The binder, a nanobody, covers a surface of a bacterial DUF5615 domain-containing protein where helices lie beside a strand and its flanking loops. Hydrophobic and charged side chains share this patch.

Target sequence: MKILLDTCINARVRTDLQTAGYDVVWSGDWPKDPGDEEILATAYRESRILVTLDKDFGELAILRGNPHCGILRLVNLSTKEQSIVCLRVLQLYGDELFSGAIVTAELDRVRIRPPENRA

Starting nanobody: EVQLVESGGRLVRTGGSLRLSCAASGLTLRDYHVSWFRQAPGKEREVVADISPGSGKTWHADFVKGRFTISRDNAKNTVYLQMNSLKPEDTAVYYCARIERGEYELIYHWGQGTQVTVSS

Predicted starting complex, target first:
């Protein structure tokens, strides 16, 4: 399963996901920040689930219809909590995410918006 | 009805050891993520450890790394938290949670909690 981590995601999350066997790209390794639209487009082009702290990616997908292979937004999590919540959601909802679901995850509350084209 | 029951919390001295248990009836804990959380007075709840369904891969928070170990005994349908080298800052109510997949949300099923007190 292929993952793109947004720049604001802690680098430890990359290490923990790689150890769990995910194919991970972190935009923090890139020479320049290309902006949200290009990050989302890259995730789609490479068939990667995008993990972010930023509400703006959900808005690009929902309001503007930008294509994607799933978005996981982490909310109100410490750097220590980001890894376990991310791993849990990927294990439980990875297939839904890859199909274009949008997931918002807090420590003890996770909500799933199903893929937009399922209707 | 299905319930989680934590047990094993008590008063211990600094440097001591303690094992917490999280037992269930009416379901198989191996099929779920089970986490230990803790909450000290006046502090936010924090995750301590997690064990994955099936394979039983484990995760531990950095603040307990090397001191606490989560494990599962499938025959007893019980998840444990082994706590070594206890410190006063480990004083908290410890909760286990079974995490169930829902269609539109994760569902957290909490136990009642067990008090751990570490004296100096």
């Amino acid at each position: 399963m292929k993952i793109l981590l947004d720049t604001c995601i802690n680098a430890r999350v990359r290490t923990d996901l790689q150890t769990a066997g995910y194919d991970v790209v972190w935009s923090g390794d890139w020479p320049k920040d290309p902006g949200d639209e290009e990050i989302l487009a890259t995730a789609y082009r490479e068939s990667r689930i995008l993990v972010t702290l930023d509400k703006d990616f959900g808005e690009l997908a929902i309001l503007r219809g930008n294509p994607h292979c799933g978005i996981l937004r982490l909310v109100n999590l410490s750097t220590k909590e980001q890894s376990i919540v991310c791993l849990r959601v990927l294990q439980l909802y990875g297939d839904e995410l890859f199909s274009g679901a949008i997931v918002t995850a807090e420590l003890d509350r996770v909500r799933i918006r199903p893929p937009e084209n399922r209707a | 009805e299905v319930q989680l029951v934590e047990s094993g919390g008590r008063l211990v001295r600094t440097g001591g050891s303690l094992r917490l248990s999280c037992a269930a009836s009416g379901l198989t804990l191996r099929d779920y993520h089970v986490s230990w959380f803790r909450q000290a007075p006046g502090k936010e709840r924090e995750v301590v450890a997690d064990i994955s369904p099936g394979s039983g891969k484990t995760w531990h928070a950095d603040f307990v790394k090397g001191r606490f170990t989560i494990s599962r005994d499938n025959a007893k349908n019980t998840v444990y938290l082994q706590m070594n080298s206890l410190k006063p800052e480990d004083t908290a109510v410890y909760y286990c949670a079974r995490i169930e997949r829902g269609e539109y949300e994760l569902i957290y099923h909490w136990g009642q909690g067990t008090q751990v007190t570490v004296s100096s």

All structures here are computer models, and all binding effects are predicted from them rather than measured. Numbering is sequential along each chain, with no antibody scheme. Each design mutates the incumbent, the best binder so far.

## Design 1: H33F, Y108F

Binder His33 in CDR1 touches target Arg88 and Leu92 and hydrogen-bonds to Gln91. Tyr108 in CDR3 touches target Asp108 and hydrogen-bonds to the Leu107 backbone.

Logged H33F and Y108F. Predicted affinity: improved. This becomes the incumbent. Both hydrogen bonds go, but Phe33 lies against all three helix residues and Phe108 keeps the Asp108 contact. Nonpolar packing may be worth more here than the lost bonds.

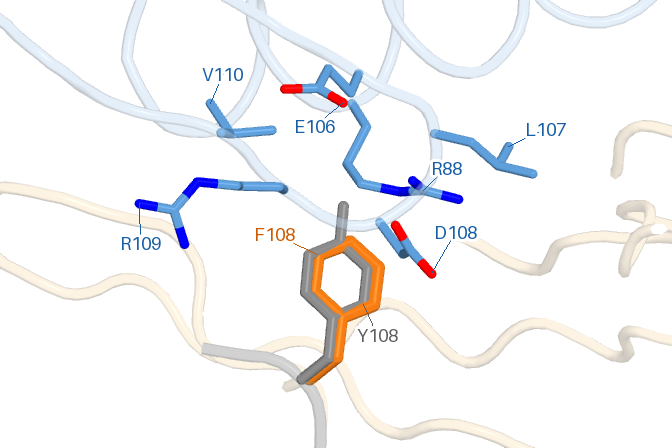
Y108F near target Leu107 and Asp108, with the old side chain gray, the new one orange and target residues blue. The close-ups each come from a single predicted structure, whose polar contacts are dashed; the discussion ignores those that don't recur across predictions.

## Design 2: I99D, E103W

In CDR3, Ile99 rests on target Arg88, while Glu103 grazes target Ile112. Owing to I99D and E103W, the modelled complex weakens sharply. No reliable pose emerges, so lost packing on Arg88 is only a possible cause.

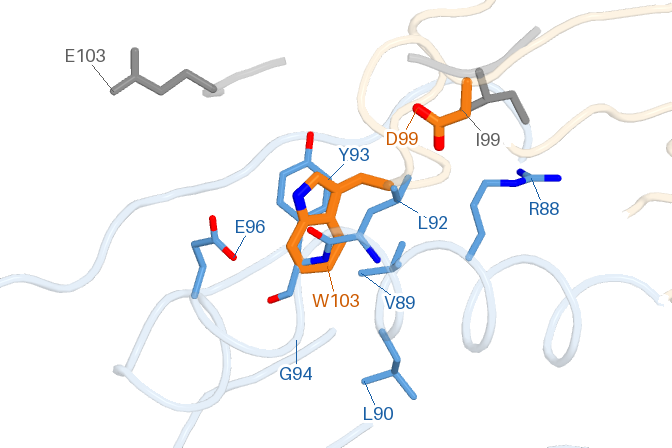
I99D and E103W laid onto the incumbent's pose, with target Arg88, Leu92 and Tyr93.

## Design 3: S35K, R101Y

Binder Ser35 hydrogen-bonds to target Arg88. Arg101 in CDR3 forms a salt bridge with target Glu96, touches Tyr93 and hydrogen-bonds to the Leu92 backbone.

The pair is predicted to be a strongly affinity-reducing change. Its placement is uncertain, but lysine could repel Arg88, and tyrosine cannot keep the salt bridge.

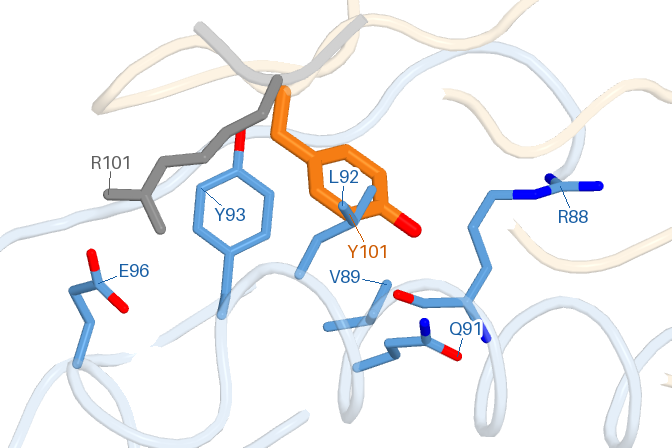
R101Y laid onto the incumbent's pose, with target Leu92, Tyr93 and Glu96.

## Design 4: Y104T, F108N

Binder Tyr104 pairs backbones with target Ile112 and leans on Pro114; binder Phe108 meets target Asp108. The variant is predicted to bind far worse and has no dependable pose. Replacing two rings with small polar groups probably sacrifices packing.

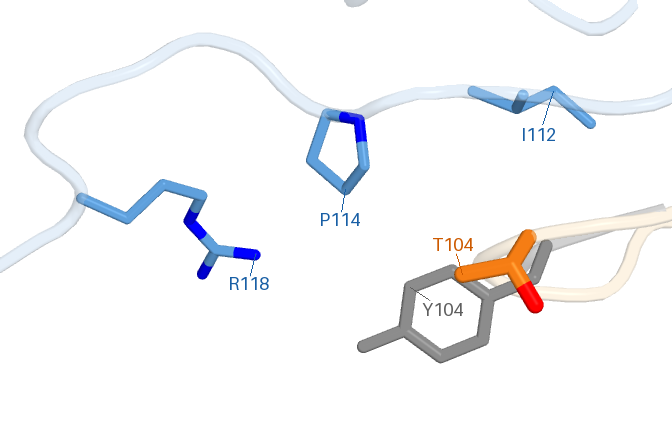
Y104T with target Ile112 and Pro114.

## Design 5: D50Y, W59F

In CDR2, Asp50 and Trp59 both touch target Ile84, and Asp50 forms a salt bridge with target Arg88. If we introduce D50Y and W59F, we see looser predicted binding.

Tyr50 contacts Ile84 and Arg88 without the bridge, and Phe59 touches target Ile84 and Leu87. Three other links disappear: binder Ser35 to target Arg88, binder Arg45 to target Asp108, and binder Leu106 to the target Val110 backbone. The added bulk at position 50 may shift the interface.

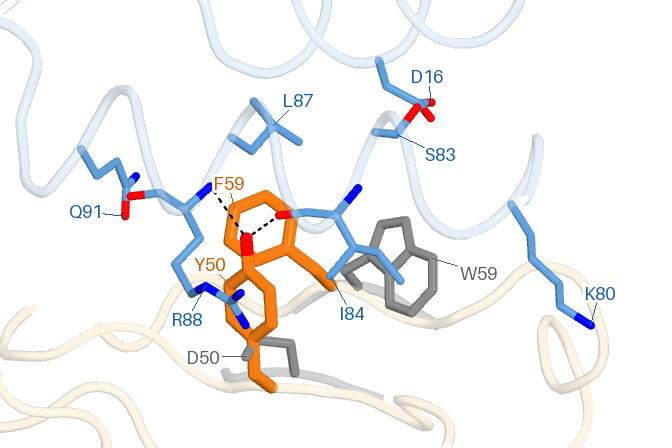
D50Y and W59F with target Ile84, Leu87 and Arg88.

## Design 6: D50F, Y104N

Binder Asp50 pairs with target Arg88, and binder Tyr104 sits against target Ile112 and Pro114. Logged D50F and Y104N. Computed affinity: much worsened. The model settles on no clear arrangement; losing both a salt bridge and a packing ring is a plausible cause.

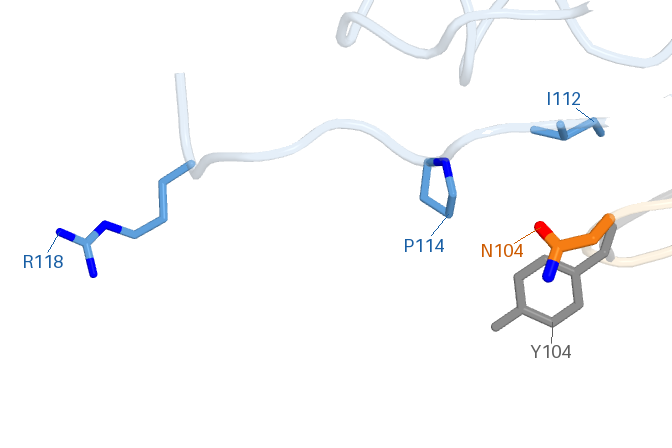
Y104N with target Ile112 and Pro114.

## Design 7: K57A, R101K

Lys57 in CDR2 has no consistent target contact, while binder Arg101 engages target Leu92, Tyr93 and Glu96. Owing to K57A and R101K, the modelled complex strengthens, and both carry forward.

Ala57 also lacks a steady partner. Lys101 keeps arginine's interactions and adds packing on Leu92. Its slimmer tip may fit better, though K57A could contribute indirectly.

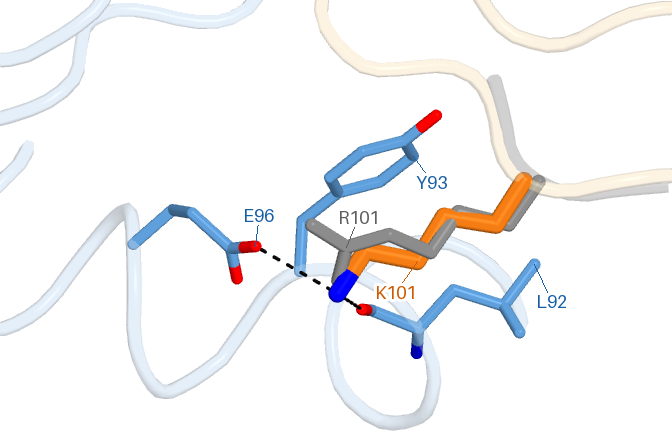
R101K with target Leu92, Tyr93 and Glu96.

## Design 8: I99Y, F108H

Binder Ile99 and Phe108 touch target Arg88 and Asp108, respectively. The pair is predicted to be a roughly affinity-neutral change, so the incumbent stays.

Both contacts persist, Tyr99 adds a hydrogen bond to Arg88, and binder Asp62 gains a salt bridge with target Lys80. These polar gains may merely repay the cost of shedding water.

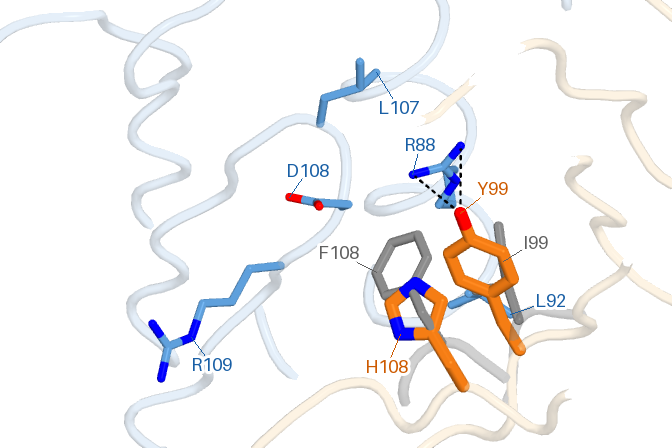
I99Y and F108H with target Arg88 and Asp108.

## Design 9: F33L, F108Y

Binder Phe33 covers target Arg88, Gln91 and Leu92, and binder Phe108 touches target Asp108. The variant is expected to bind far worse and cannot be placed reliably. Tyr108 is compatible with the starting pose, so suspicion falls on losing the ring at 33, although neither mutation is tested alone.

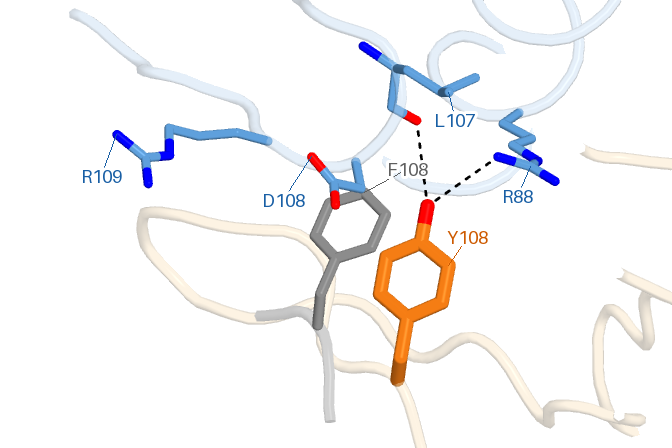
F108Y with target Leu107 and Asp108.

## Design 10: E105L, F108W

The backbone of binder Glu105 hydrogen-bonds to target Tyr93, while binder Phe108 rests on target Asp108. With E105L and F108W introduced, we see looser computed binding.

Leu105 keeps its backbone bond. Trp108 contacts target Arg88 and Asp108, hydrogen-bonding to the latter's backbone. However, binder Tyr104 and Leu106 lose their backbone pairing with target Ile112 and Val110. The larger ring may pry CDR3 off the strand.

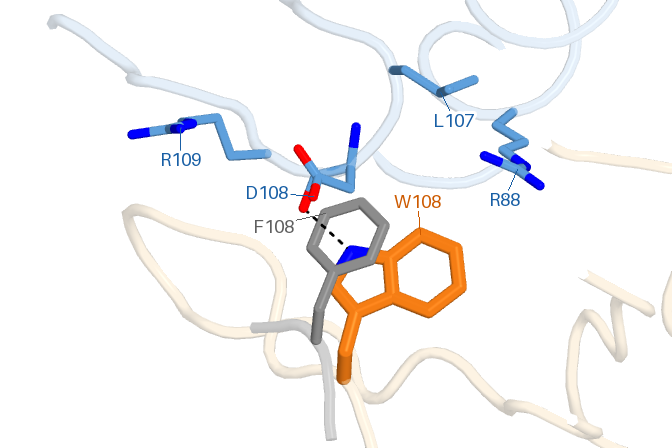
F108W with target Arg88 and Asp108.

## Design 11: S52N, L106Y

Binder Ser52 brushes target Gln91. Binder Leu106 nestles against target Tyr93 and Val110, pairing with the Val110 backbone. Logged S52N and L106Y. Predicted affinity: greatly worsened. No trustworthy pose results; tyrosine may be too large for the space between helix and strand.

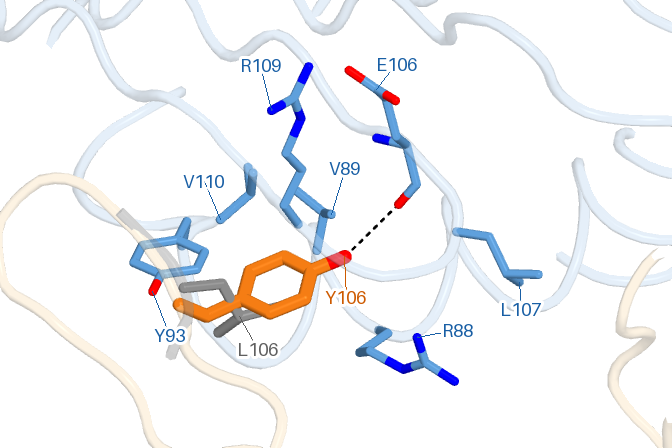
L106Y with target Tyr93 and Val110.

## Design 12: F33H, F108S

Binder Phe33 lies over target Arg88, Gln91 and Leu92, and binder Phe108 over target Asp108. Owing to F33H and F108S, the predicted complex weakens severely, leaving its geometry unclear. The starting design accommodates His33, so the small Ser108 may be the greater liability.

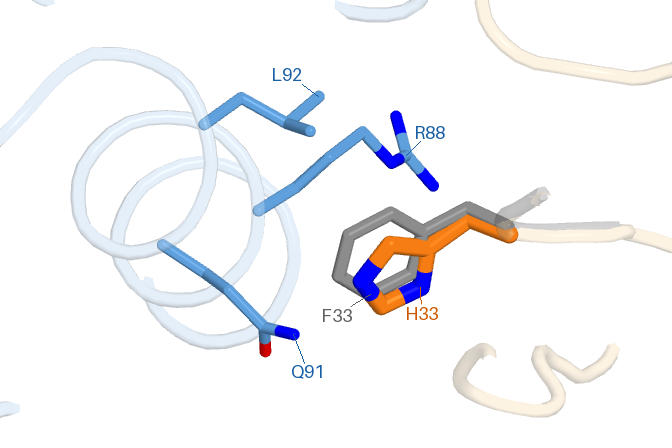
F33H laid onto the incumbent's pose, with target Arg88, Gln91 and Leu92.

## Design 13: I99E, K101F

Binder Ile99 touches target Arg88, and binder Lys101 engages target Leu92, Tyr93 and Glu96. The pair is computed to be a heavily affinity-reducing change, with no convincing pose. Phenylalanine cannot form the Glu96 salt bridge, and an acid may replace isoleucine's packing poorly, even beside an arginine.

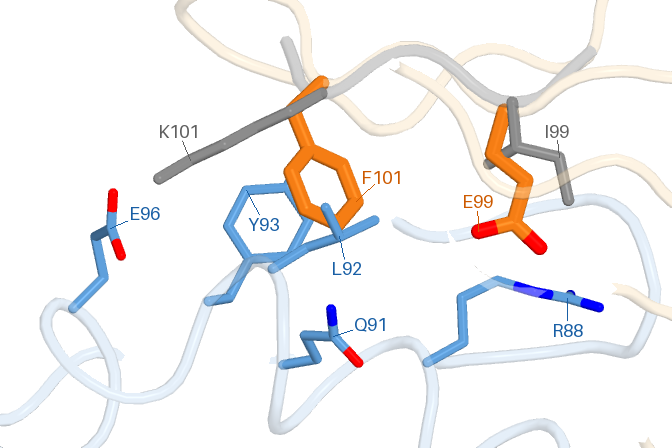
I99E and K101F laid onto the incumbent's pose, with target Arg88 and Glu96.

## Design 14: E103D, Y104F

Binder Glu103 skims target Ile112; binder Tyr104 bonds to that residue's backbone and touches target Pro114. The variant is predicted to bind about as well, and the incumbent stays. Asp103 and Phe104 reproduce those contacts, suggesting that the tyrosine hydroxyl is dispensable.

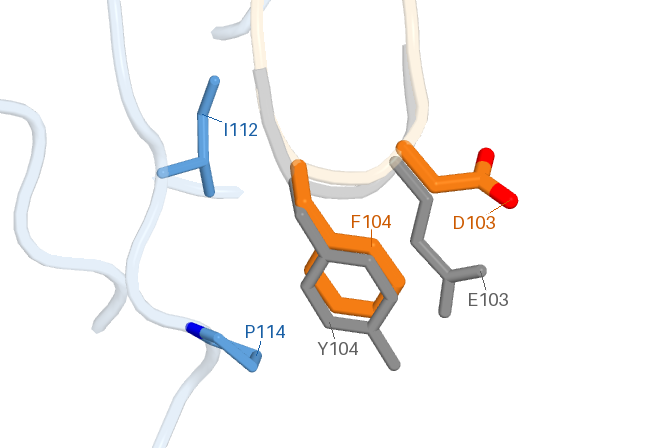
E103D and Y104F with target Ile112 and Pro114.

## Design 15: Y104M, L106N

Binder Tyr104 and Leu106 pair backbones with target Ile112 and Val110, and the leucine also contacts target Tyr93. If we introduce Y104M and L106N, we see far looser predicted binding.

Met104 retains tyrosine's contacts. Asn106 touches and hydrogen-bonds to Tyr93 and Val110, but loses the backbone pairing. A polar amide probably suits this hydrophobic spot poorly, though the missing ring at 104 may also matter.

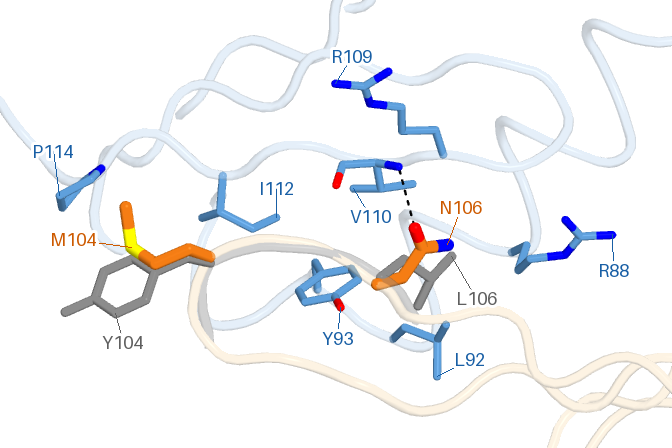
Y104M and L106N with target Tyr93, Val110, Ile112 and Pro114.

## Design 16: D50Q, W59M

Binder Asp50 and Trp59 rest on target Ile84, with Asp50 also bridging to target Arg88. Logged D50Q and W59M. Predicted affinity: improved. Both carry forward.

Gln50 packs against both residues, hydrogen-bonding to Arg88 and the Ile84 backbone. Met59 reaches target Asp16, Ser83, Ile84 and Leu87. Binder Val47, Asp62 and Phe108 gain packing on target Ile84, Lys80 and Arg88, respectively. Flexible side chains may let this face settle closer, offsetting the lost salt bridge.

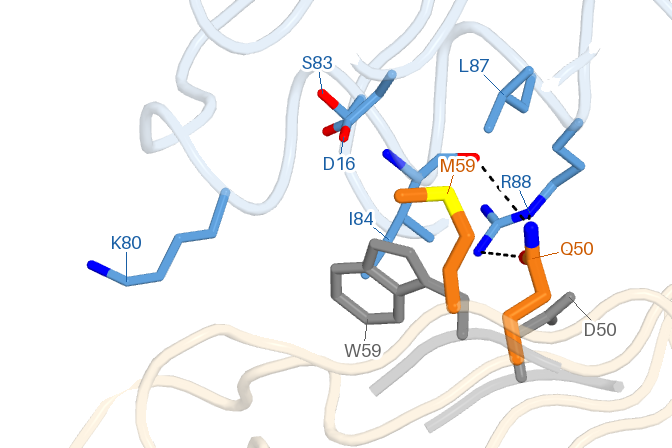
D50Q and W59M with target Asp16, Ile84, Leu87 and Arg88.

## Summary

Design 16 ranks highest, carrying H33F, D50Q, K57A, W59M, R101K and Y108F. Its predicted binding is far better than that of the start, with moderate confidence in the modelled interface.

Final nanobody: EVQLVESGGRLVRTGGSLRLSCAASGLTLRDYFVSWFRQAPGKEREVVAQISPGSGATMHADFVKGRFTISRDNAKNTVYLQMNSLKPEDTAVYYCARIEKGEYELIFHWGQGTQVTVSS

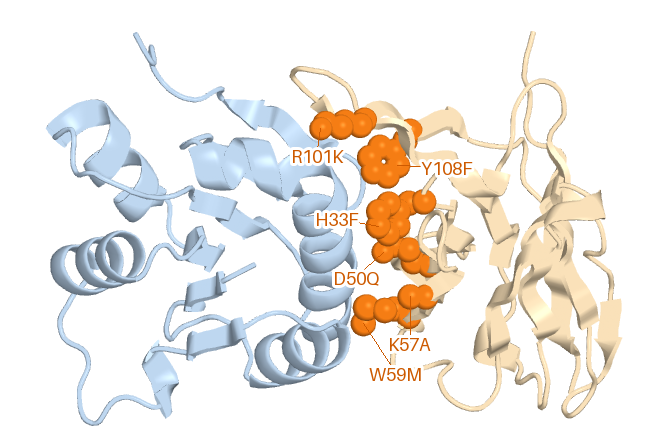
The final complex, with the target pale blue, the binder pale orange and side chains that differ from the start as orange spheres.

Because mutations come in pairs, preferences at single positions remain inferences. Against the target helix bearing Ile84, Arg88 and Leu92, the predictions favor a binder with phenylalanine at 33, a flexible hydrogen-bonding glutamine at 50 alongside methionine at 59, and isoleucine or tyrosine at 99. They also favor a positive charge at 101, facing target Glu96. Along the target strand and its loops, they favor an aromatic ring at binder position 104, leucine at 106 and a phenylalanine-sized ring at 108.

The predictions disfavor designs with aromatics at 50 or 101, acids at 99, or small polar residues at 104, 106 or 108. They also argue against adding contacts at the expense of CDR3's backbone pairing with target Val110 and Ile112.